A single tyrosine, the only aromatic residue in the site, sits at the end of a helix on our target, a PqqD family protein from Bacteroidales. The binder facing it is an antibody Fv, with its heavy chain (HC) and light chain (LC) each numbered sequentially. All the structures and binding effects here come from computation, and none has been measured.

Target: MRIKEGFKLRTVGNEYIVTGEGLGQVDFNKLIALNASAAYLWQQVEGQEFDESILAGLLAGKYDINAVIASQDAKDIIAEWLAAGIIE

Starting Fv: VH: QVQLVQSGAEVKKPGASVKVSCKASGYTFTEAAMHWVRQAPGQGLEWMGRIIPEIGLIKYAPRLQDRVTMTRDTSTSTVYMELSSLRSEDTAVYYCARALGRDGLDYWGQGTTVTVSS VL: DVVMTQSPLSLPVTLGQPASISCKSSQSLVDGDGIIVLHWFQQRPGQSPRRLIYKASNRTSGVPDRFSGSGSGTDFTLKISRVEAEDVGVYYCMQDYQLPLTFGQGTRLEIK

Predicted structure:
């Protein structure tokens, strides 16, 4: 998986959002709010191939949680990013 | 130094909703997860769910997922738990509890008694 | 779900005597780093639970050294070397190997 081209991470106040910029074929009618840890994950994997295992490892490293819980959480984040149309 | 202070006791009728707050202090609010655990009178402990406040990532107990909503406000270091469609079996003490890393639930709030009666 | 089974559920003890509480999990609680994600809590009458032991054997700061935890895999024990009056309450084991978090049924310790 990878983050699609044309998405940009922004800070608005104390929140993070993702906006679609310069994409001709993708309808980005809404902002995707990201929190600080989703922003962290975005920054670690932007421009790279990644999978659930990579995201789980980043979560486990940041929050010191065990691998099973990190994998459960990574699946949820991937499902959210897929539903929002920001990864491929 | 770590302190979790919960909102006061509530009495509700069946079918109503309740929202319990948990204000954290004495640590960086976004560095730890917050869990909700309840205890019916004379009973054991039941996990309700967890929020990671920094990322807004929530897991609910499957038995409650249709009726429970967890939120947070990072500007006030507060988490909330809302339980809807209350039943008499929801009468319990509701606790928030902090999890830092893999050390279990190291600090607990004082508990909020919710009584559901007709 | 990981099922946590405590025994005994009721534990009357004479002051100054030892007490032992067993907790069994339905699967191993050793994670990929070798960390045992099993914790013990004490709930005194009318109070919130407090963490006594974390990661099977580490005492929480301020917990008397008469409390000790042991075990690995699926079998865990909480021991009190000499029970005091302040130890009255309910003791729970809990796993955080996976969600949902699950607790044992509780062991009620009483002075007889």
């Amino acid at each position: 998986m990878r983050i699609k081209e044309g998405f940009k991470l922004r800070t608005v106040g104390n929140e993070y959002i993702v906006t679609g910029e310069g994409l001709g074929q993708v309808d980005f009618n809404k902002l995707i709010a990201l929190n600080a840890s989703a922003a962290y994950l975005w920054q670690q994997v932007e421009g790279q191939e990644f999978d659930e295992s990579i995201l789980a490892g980043l979560l486990a490293g940041k929050y010191d949680i065990n691998a099973v819980i990190a994998s459960q959480d990574a699946k949820d984040i991937i499902a959210e990013w897929l539903a929002a149309g920001i990864i491929e | 130094q770590v302190q979790l202070v919960q909102s006061g006791a509530e009495v509700k009728k069946p079918g109503a909703s309740v929202k319990v707050s948990c204000k954290a202090s004495g640590y960086t609010f976004t560095e730890a997860a917050m869990h909700w655990v309840r205890q019916a009178p004379g009973q054991g402990l039941e996990w309700m769910g967890r929020i990671i406040p920094e990322i807004g990532l929530i897991k609910y107990a499957p038995r409650l997922q249709d009726r429970v909503t967890m939120t947070r406000d990072t500007s006030t270091s507060t988490v909330y738990m809302e339980l809807s469609s209350l039943r008499s079996e929801d009468t319990a003490v509701y606790y928030c509890a902090r999890a830092l890393g893999r050390d279990g639930l190291d600090y607990w709030g004082q508990g909020t008694t919710v009584t559901v009666s007709s | 779900d990981v099922v946590m089974t405590q025994s005994p559920l009721s534990l009357p003890v004479t002051l100054g005597q030892p007490a032992s509480i067993s907790c069994k999990s339905s699967q191993s609680l050793v994670d990929g780093d070798g960390i045992i994600v099993l914790h013990w809590f004490q709930q005194r009458p009318g109070q919130s639970p407090r963490r006594l032991i974390y990661k099977a054997s580490n005492r929480t700061s301020g917990v008397p050294d008469r409390f000790s935890g042991s075990g690995s895999g699926t079998d865990f024990t909480l021991k009190i070397s000499r029970v005091e009056a302040e130890d009255v309450g309910v003791y729970y084991c809990m796993q955080d190997y996976q969600l949902p978090l699950t607790f044992g049924q509780g062991t009620r310790l009483e002075i007889k």

Binder residues carry an HC or LC label. Each design is made from, and compared with, the best so far, which we call the template.

## Design 1: HC 50

HC Arg50 to Tyr replaces a CDR-H2 residue that forms a salt bridge with target Asp73. The computed result is much weaker binding. No reliable pose emerges, plausibly because a neutral ring cannot balance the carboxylate's charge.

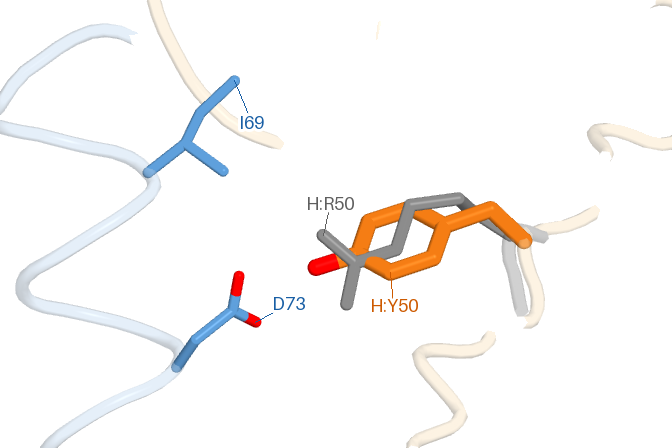
HC Arg50 to Tyr, overlaid on the template's pose, with the old side chain gray, the new one orange, and target Ile69 and Asp73 blue. Each close-up shows one of several predicted models, with close polar atoms joined by dashes; the description keeps to bonds found in a majority of the models.

## Design 2: HC 54 and 102

HC Glu54 to Ala comes with HC Arg102 to Leu. The glutamate, in CDR-H2, touches target Ala36 and hydrogen-bonds to Tyr63. The arginine, in CDR-H3, lies along target Asp64, Ile65 and Asn66, holding Asp64 by a salt bridge and a backbone hydrogen bond.

It would seem that the pair leaves predicted affinity far lower. The binding mode becomes uncertain. Lost polar contacts are a likely cause, though we cannot apportion the blame.

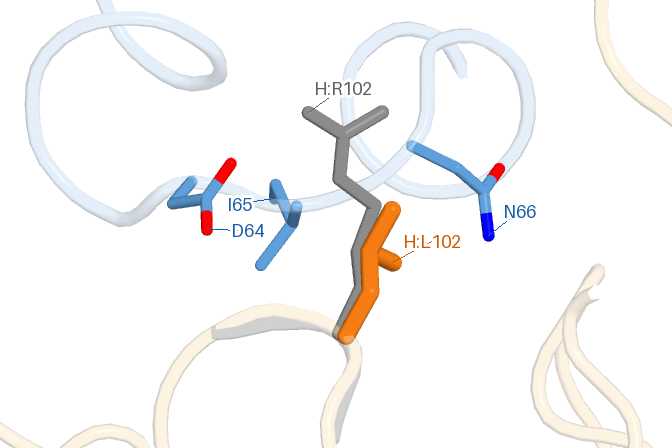
HC Arg102 to Leu, overlaid on the template's pose beside target Asp64, Ile65 and Asn66.

## Design 3: LC 31

LC Asp31 to Met alters a CDR-L1 residue resting against target Asn66. With methionine in place, predicted binding stays about level, and the template stands. The contact persists, so it apparently needs no charge. HC Arg102 loses its bonds to target Asp64 and its contact with Ile65, and the structure does not explain why that costs so little.

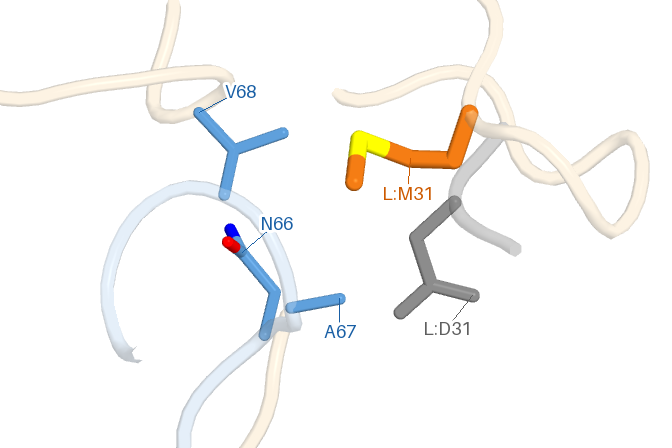
LC Asp31 to Met beside target Asn66, Ala67 and Val68.

## Design 4: HC 50

HC Arg50 to Leu puts an aliphatic side chain where the salt bridge to target Asp73 sits. Binding is computed to be far weaker. As with tyrosine, the Fv cannot be placed reliably, suggesting that hydrophobic bulk is no substitute for the ion pair.

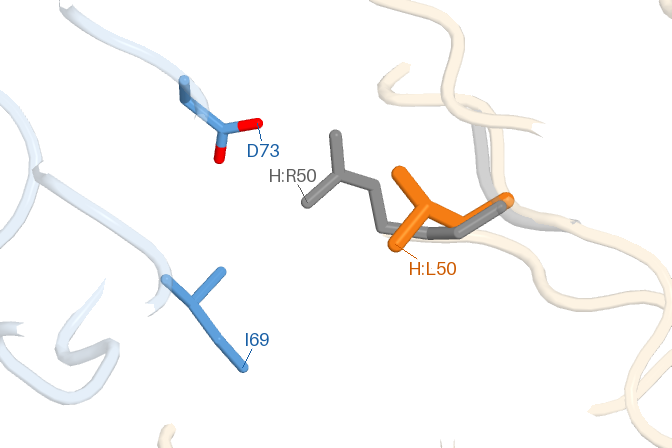
HC Arg50 to Leu, overlaid on the template's pose near target Ile69 and Asp73.

## Design 5: LC 99

LC Leu99 to Phe changes a CDR-L3 residue that leans on target Ile69 and hydrogen-bonds through its backbone to Gln72. This appears to leave predicted affinity higher, and the design becomes the template.

The ring keeps those interactions and also lies against target Gln72 and Asp73, while HC Leu57 picks up target Leu59. The broader side chain probably covers this helix face more fully.

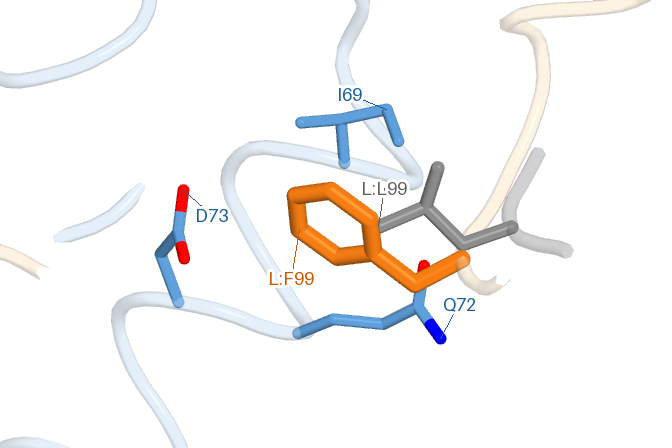
LC Leu99 to Phe against target Ile69, Gln72 and Asp73.

## Design 6: HC 102

HC Arg102 to Lys shortens the cation that bonds to target Asp64 and runs past Ile65 and Asn66. With lysine in place, modelled binding stays roughly level, so the template keeps arginine. Lysine touches target Asp64 and Asn66 without the salt bridge or backbone bond, which, as in design 3, seem dispensable in this setting.

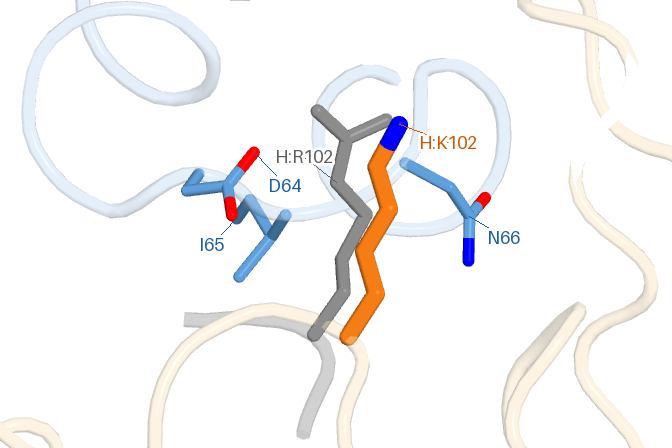
HC Arg102 to Lys alongside target Asp64, Ile65 and Asn66.

## Design 7: HC 31, 55 and 56

The mutations are HC Glu31 to Asp, HC Ile55 to Gly and HC Gly56 to Asn. The glutamate, in CDR-H1, has no consistent target contact. In CDR-H2, the isoleucine rests on target Ser37 and Tyr63, and the glycine grazes Asn35 and Ser37. The computation gives tighter binding, and all three carry forward.

HC Gly55 now hydrogen-bonds to target Ser37, main chain to main chain, and the HC Asn56 backbone bonds to target Asn35. HC Asp31 still has no steady partner. HC Glu54 trades its hydrogen bond to target Tyr63 for packing, and HC Leu57 shifts from target Leu59 and Ile77 onto that same ring. Removing the branched side chain may let the loop settle closer, but no mutation is tested alone.

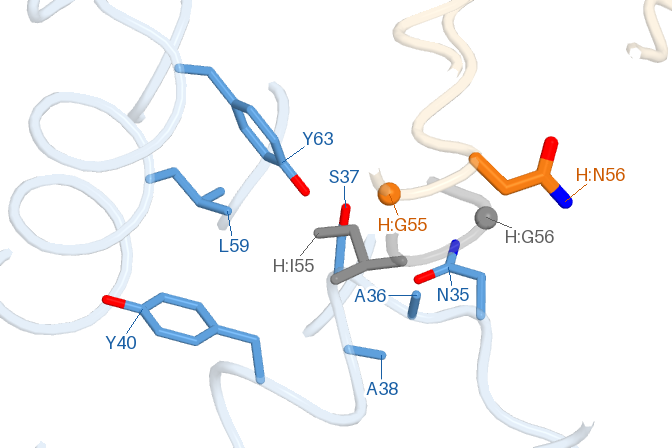
HC Ile55 to Gly and HC Gly56 to Asn, with target residues including Asn35, Ser37 and Tyr63.

## Design 8: HC 56 and LC 97

HC Asn56 to Lys is paired with LC Tyr97 to Met. The asparagine's backbone bonds to target Asn35, while the CDR-L3 tyrosine bonds through its backbone to target Asn66 and covers Val68. Together they seem to leave predicted affinity much lower. Both new residues keep these interactions, so the contacts do not explain the drop.

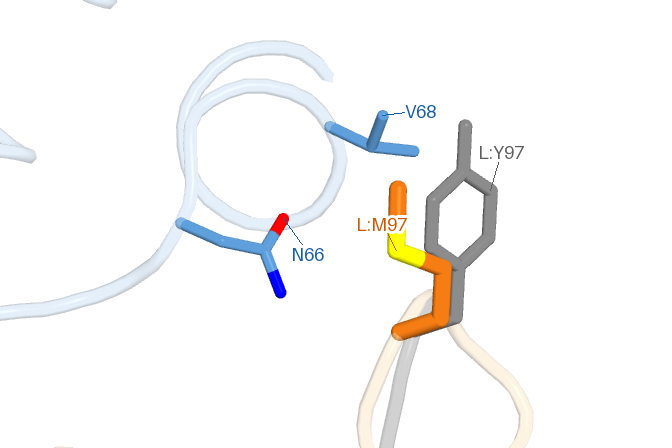
LC Tyr97 to Met beside target Asn66 and Val68.

## Design 9: LC 101

LC Leu101 to Thr affects a CDR-L3 residue that only brushes target Ile69. With threonine in place, predicted binding falls sharply. There is no dependable pose, and so slight a contact hardly accounts for that. The leucine may instead support the loop or the pairing of HC with LC.

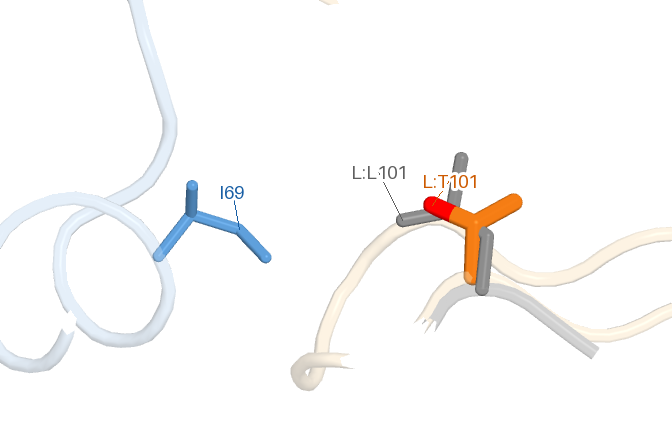
LC Leu101 to Thr near target Ile69.

## Design 10: HC 102 and LC 37

HC Arg102 to Lys returns, now with LC Val37 to Phe. The arginine pairs with target Asp64 and touches Ile65 and Asn66, while the CDR-L1 valine scarcely reaches Asn66. Computed binding is tighter, making this the new template.

Lysine keeps the salt bridge and lies against target Asp64 and Ile65. The phenyl ring settles on target Asn66, which LC Asp31 no longer touches. Since lysine alone is neutral in design 6, the ring's longer reach is a tempting explanation, but the template has changed in between and the two may cooperate.

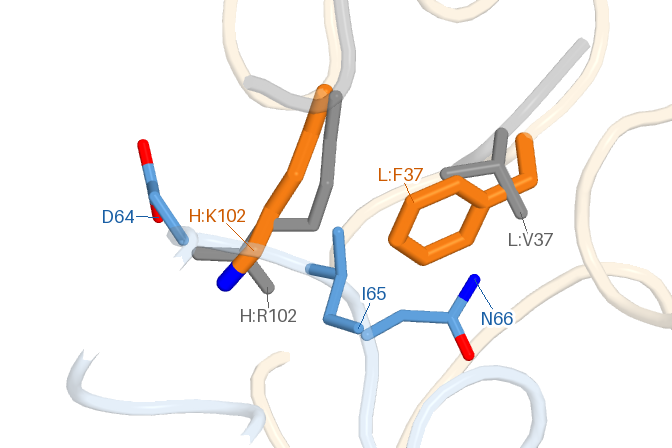
HC Arg102 to Lys and LC Val37 to Phe around target Asp64, Ile65 and Asn66.

## Design 11: HC 50

HC Arg50 to Lys offers target Asp73 a different cation for its salt bridge. It would seem to leave modelled affinity far lower. The pose is again uncertain, so charge alone looks insufficient. Taken with tyrosine and leucine, this points to a need for arginine's length and its flat, hydrogen-bonding guanidinium.

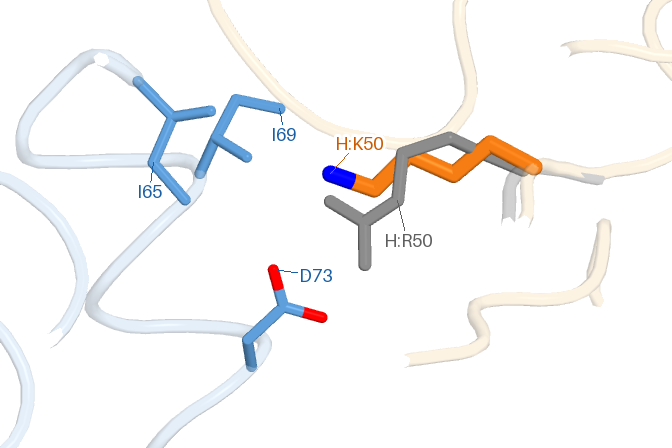
HC Arg50 to Lys, overlaid on the template's pose with target Ile65, Ile69 and Asp73.

## Design 12: HC 55, 56 and 102

Here we have HC Gly55 to Ser, HC Asn56 to Phe and HC Lys102 to Asp. The glycine's backbone bonds to target Ala36 and Ser37, and the asparagine's to Asn35; the lysine pairs with target Asp64 and touches Ile65. With these in place, predicted binding falls steeply.

No trustworthy pose remains to inspect. Aspartate could repel target Asp64, and the larger CDR-H2 side chains could crowd the backbone contacts, but the effects cannot be separated.

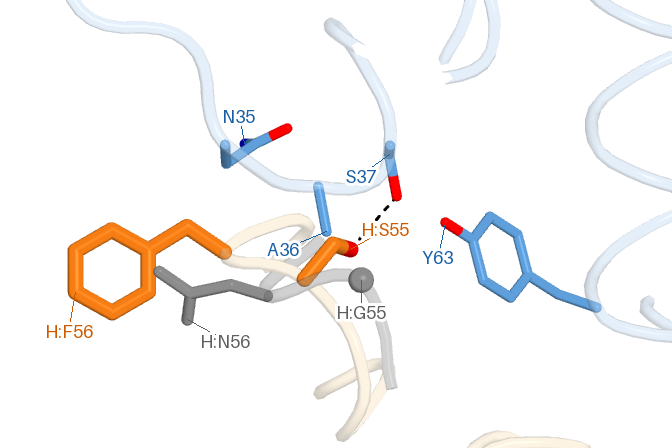
HC Gly55 to Ser and HC Asn56 to Phe near target Asn35, Ala36, Ser37 and Tyr63.

## Design 13: HC 52, 55 and 102

HC Ile52 to Tyr joins HC Gly55 to Ile and HC Lys102 to Thr. The old residues meet the target at Tyr63, at Ala36 and Ser37, and at Asp64 and Ile65, respectively. The computed outcome is much weaker binding.

HC Tyr52 adds contact with target Ile65, and HC Thr102 has a backbone bond to target Asp64 but no salt bridge. HC Ile55 rests on target Ser37 and Tyr63, while the backbone bonds from HC 55 and 56 disappear. HC Glu54 and HC Leu57 also come off target Tyr63, the latter regaining Leu59. This looks like a partial reversal of design 7, perhaps because bulk holds the loop away, though any of the mutations may contribute.

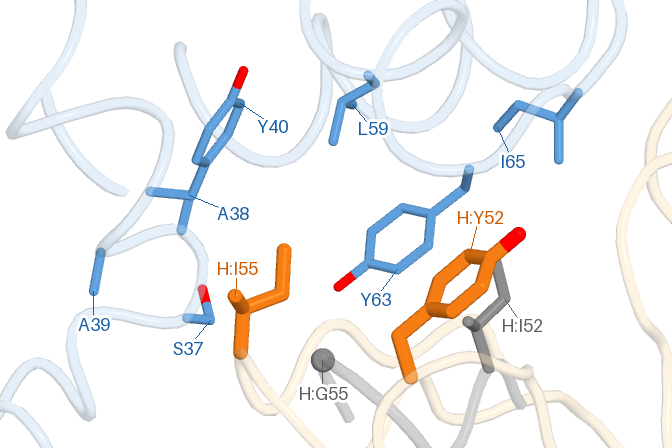
HC Gly55 to Ile and HC Ile52 to Tyr, with target residues including Ser37, Leu59, Tyr63 and Ile65.

## Design 14: LC 97

LC Tyr97 to Arg replaces the ring over target Val68, at a position whose backbone bonds to Asn66. This seems to leave predicted affinity about where it was, and tyrosine stays in the template. Arginine retains the hydrogen bond but loses the packing, so the ring's contact appears to be expendable.

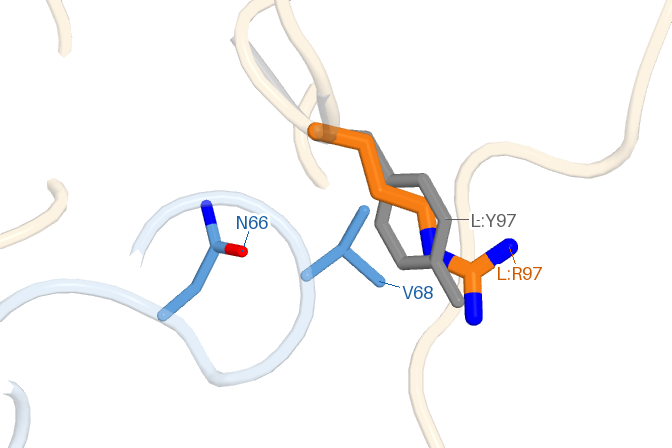
LC Tyr97 to Arg beside target Asn66 and Val68.

## Design 15: HC 54, HC 101 and LC 37

This design combines HC Glu54 to Tyr, HC Gly101 to Asn and LC Phe37 to Asn. In the template, the glutamate pairs with target Lys62 and leans on Tyr63, the CDR-H3 glycine skims target Asp64, and the phenylalanine covers target Asn66. With all three in place, expected binding falls a long way. The complex has no well-defined arrangement. A lost ion pair, lost packing or strain in CDR-H3 could each be responsible.

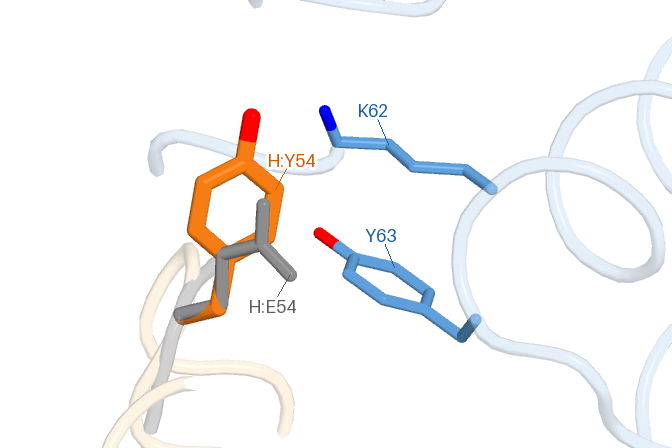
HC Glu54 to Tyr, overlaid on the template's pose next to target Lys62 and Tyr63.

## Design 16: LC 37, 96 and 97

LC Phe37 to Trp, LC Asp96 to Asn and LC Tyr97 to Phe all border target Asn66. The phenylalanine lies against it, the other two bond to it through their backbones, and the tyrosine also touches target Val68. Computation gives far weaker binding. No convincing pose is found, conservative as each change looks. The indole may be too large, or the aspartate may help shape CDR-L3, but neither idea is tested separately.

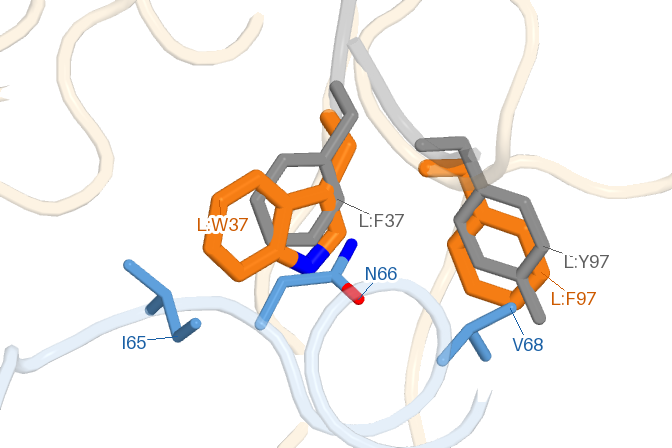
LC Tyr97 to Phe and LC Phe37 to Trp around target Ile65, Asn66 and Val68.

## What the target asks of a binder

Design 10 is the best overall, with a confidently modelled interface and far better predicted binding than the start. It carries HC Glu31 to Asp, HC Ile55 to Gly, HC Gly56 to Asn, HC Arg102 to Lys, LC Val37 to Phe and LC Leu99 to Phe.

Final Fv: VH: QVQLVQSGAEVKKPGASVKVSCKASGYTFTDAAMHWVRQAPGQGLEWMGRIIPEGNLIKYAPRLQDRVTMTRDTSTSTVYMELSSLRSEDTAVYYCARALGKDGLDYWGQGTTVTVSS VL: DVVMTQSPLSLPVTLGQPASISCKSSQSLVDGDGIIFLHWFQQRPGQSPRRLIYKASNRTSGVPDRFSGSGSGTDFTLKISRVEAEDVGVYYCMQDYQFPLTFGQGTRLEIK

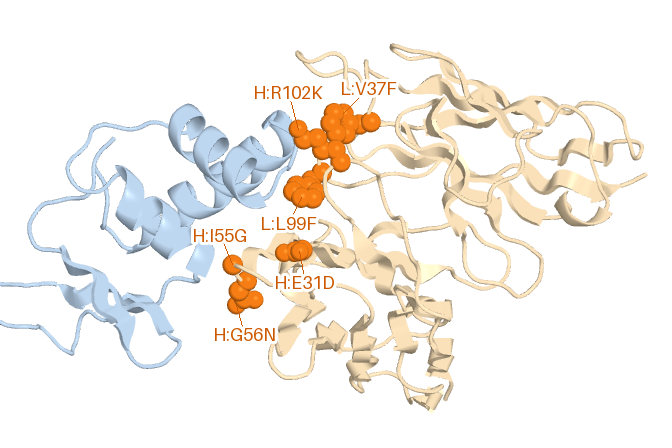
The final complex, with the target pale blue, the binder pale orange and side chains that differ from the start as orange spheres.

The predictions favor cations facing the target's aspartates: specifically arginine at HC 50 for Asp73, and lysine or arginine at HC 102 for Asp64. HC Lys59 pairs with target Asp76, though it is never varied. Around target Tyr63, the best model places HC Ile52, HC Leu57 and HC Glu54, which also pairs with target Lys62. HC Gly55 and HC Asn56 bring their backbone against target Asn35 to Ser37.

On the light chain, the predictions favor phenylalanine at LC 99 over target Ile69 and Gln72 and, less certainly, at LC 37 against target Asn66. LC 96 and 97 hold that asparagine through their backbones, and LC 97 accepts either tyrosine or arginine.

The clearest changes to avoid are replacing HC Arg50 and putting threonine at LC 101. Larger residues at HC 55 and 56, and loss of the charge at HC 54 or 102, also look unfavorable, although that evidence comes only from combined mutations.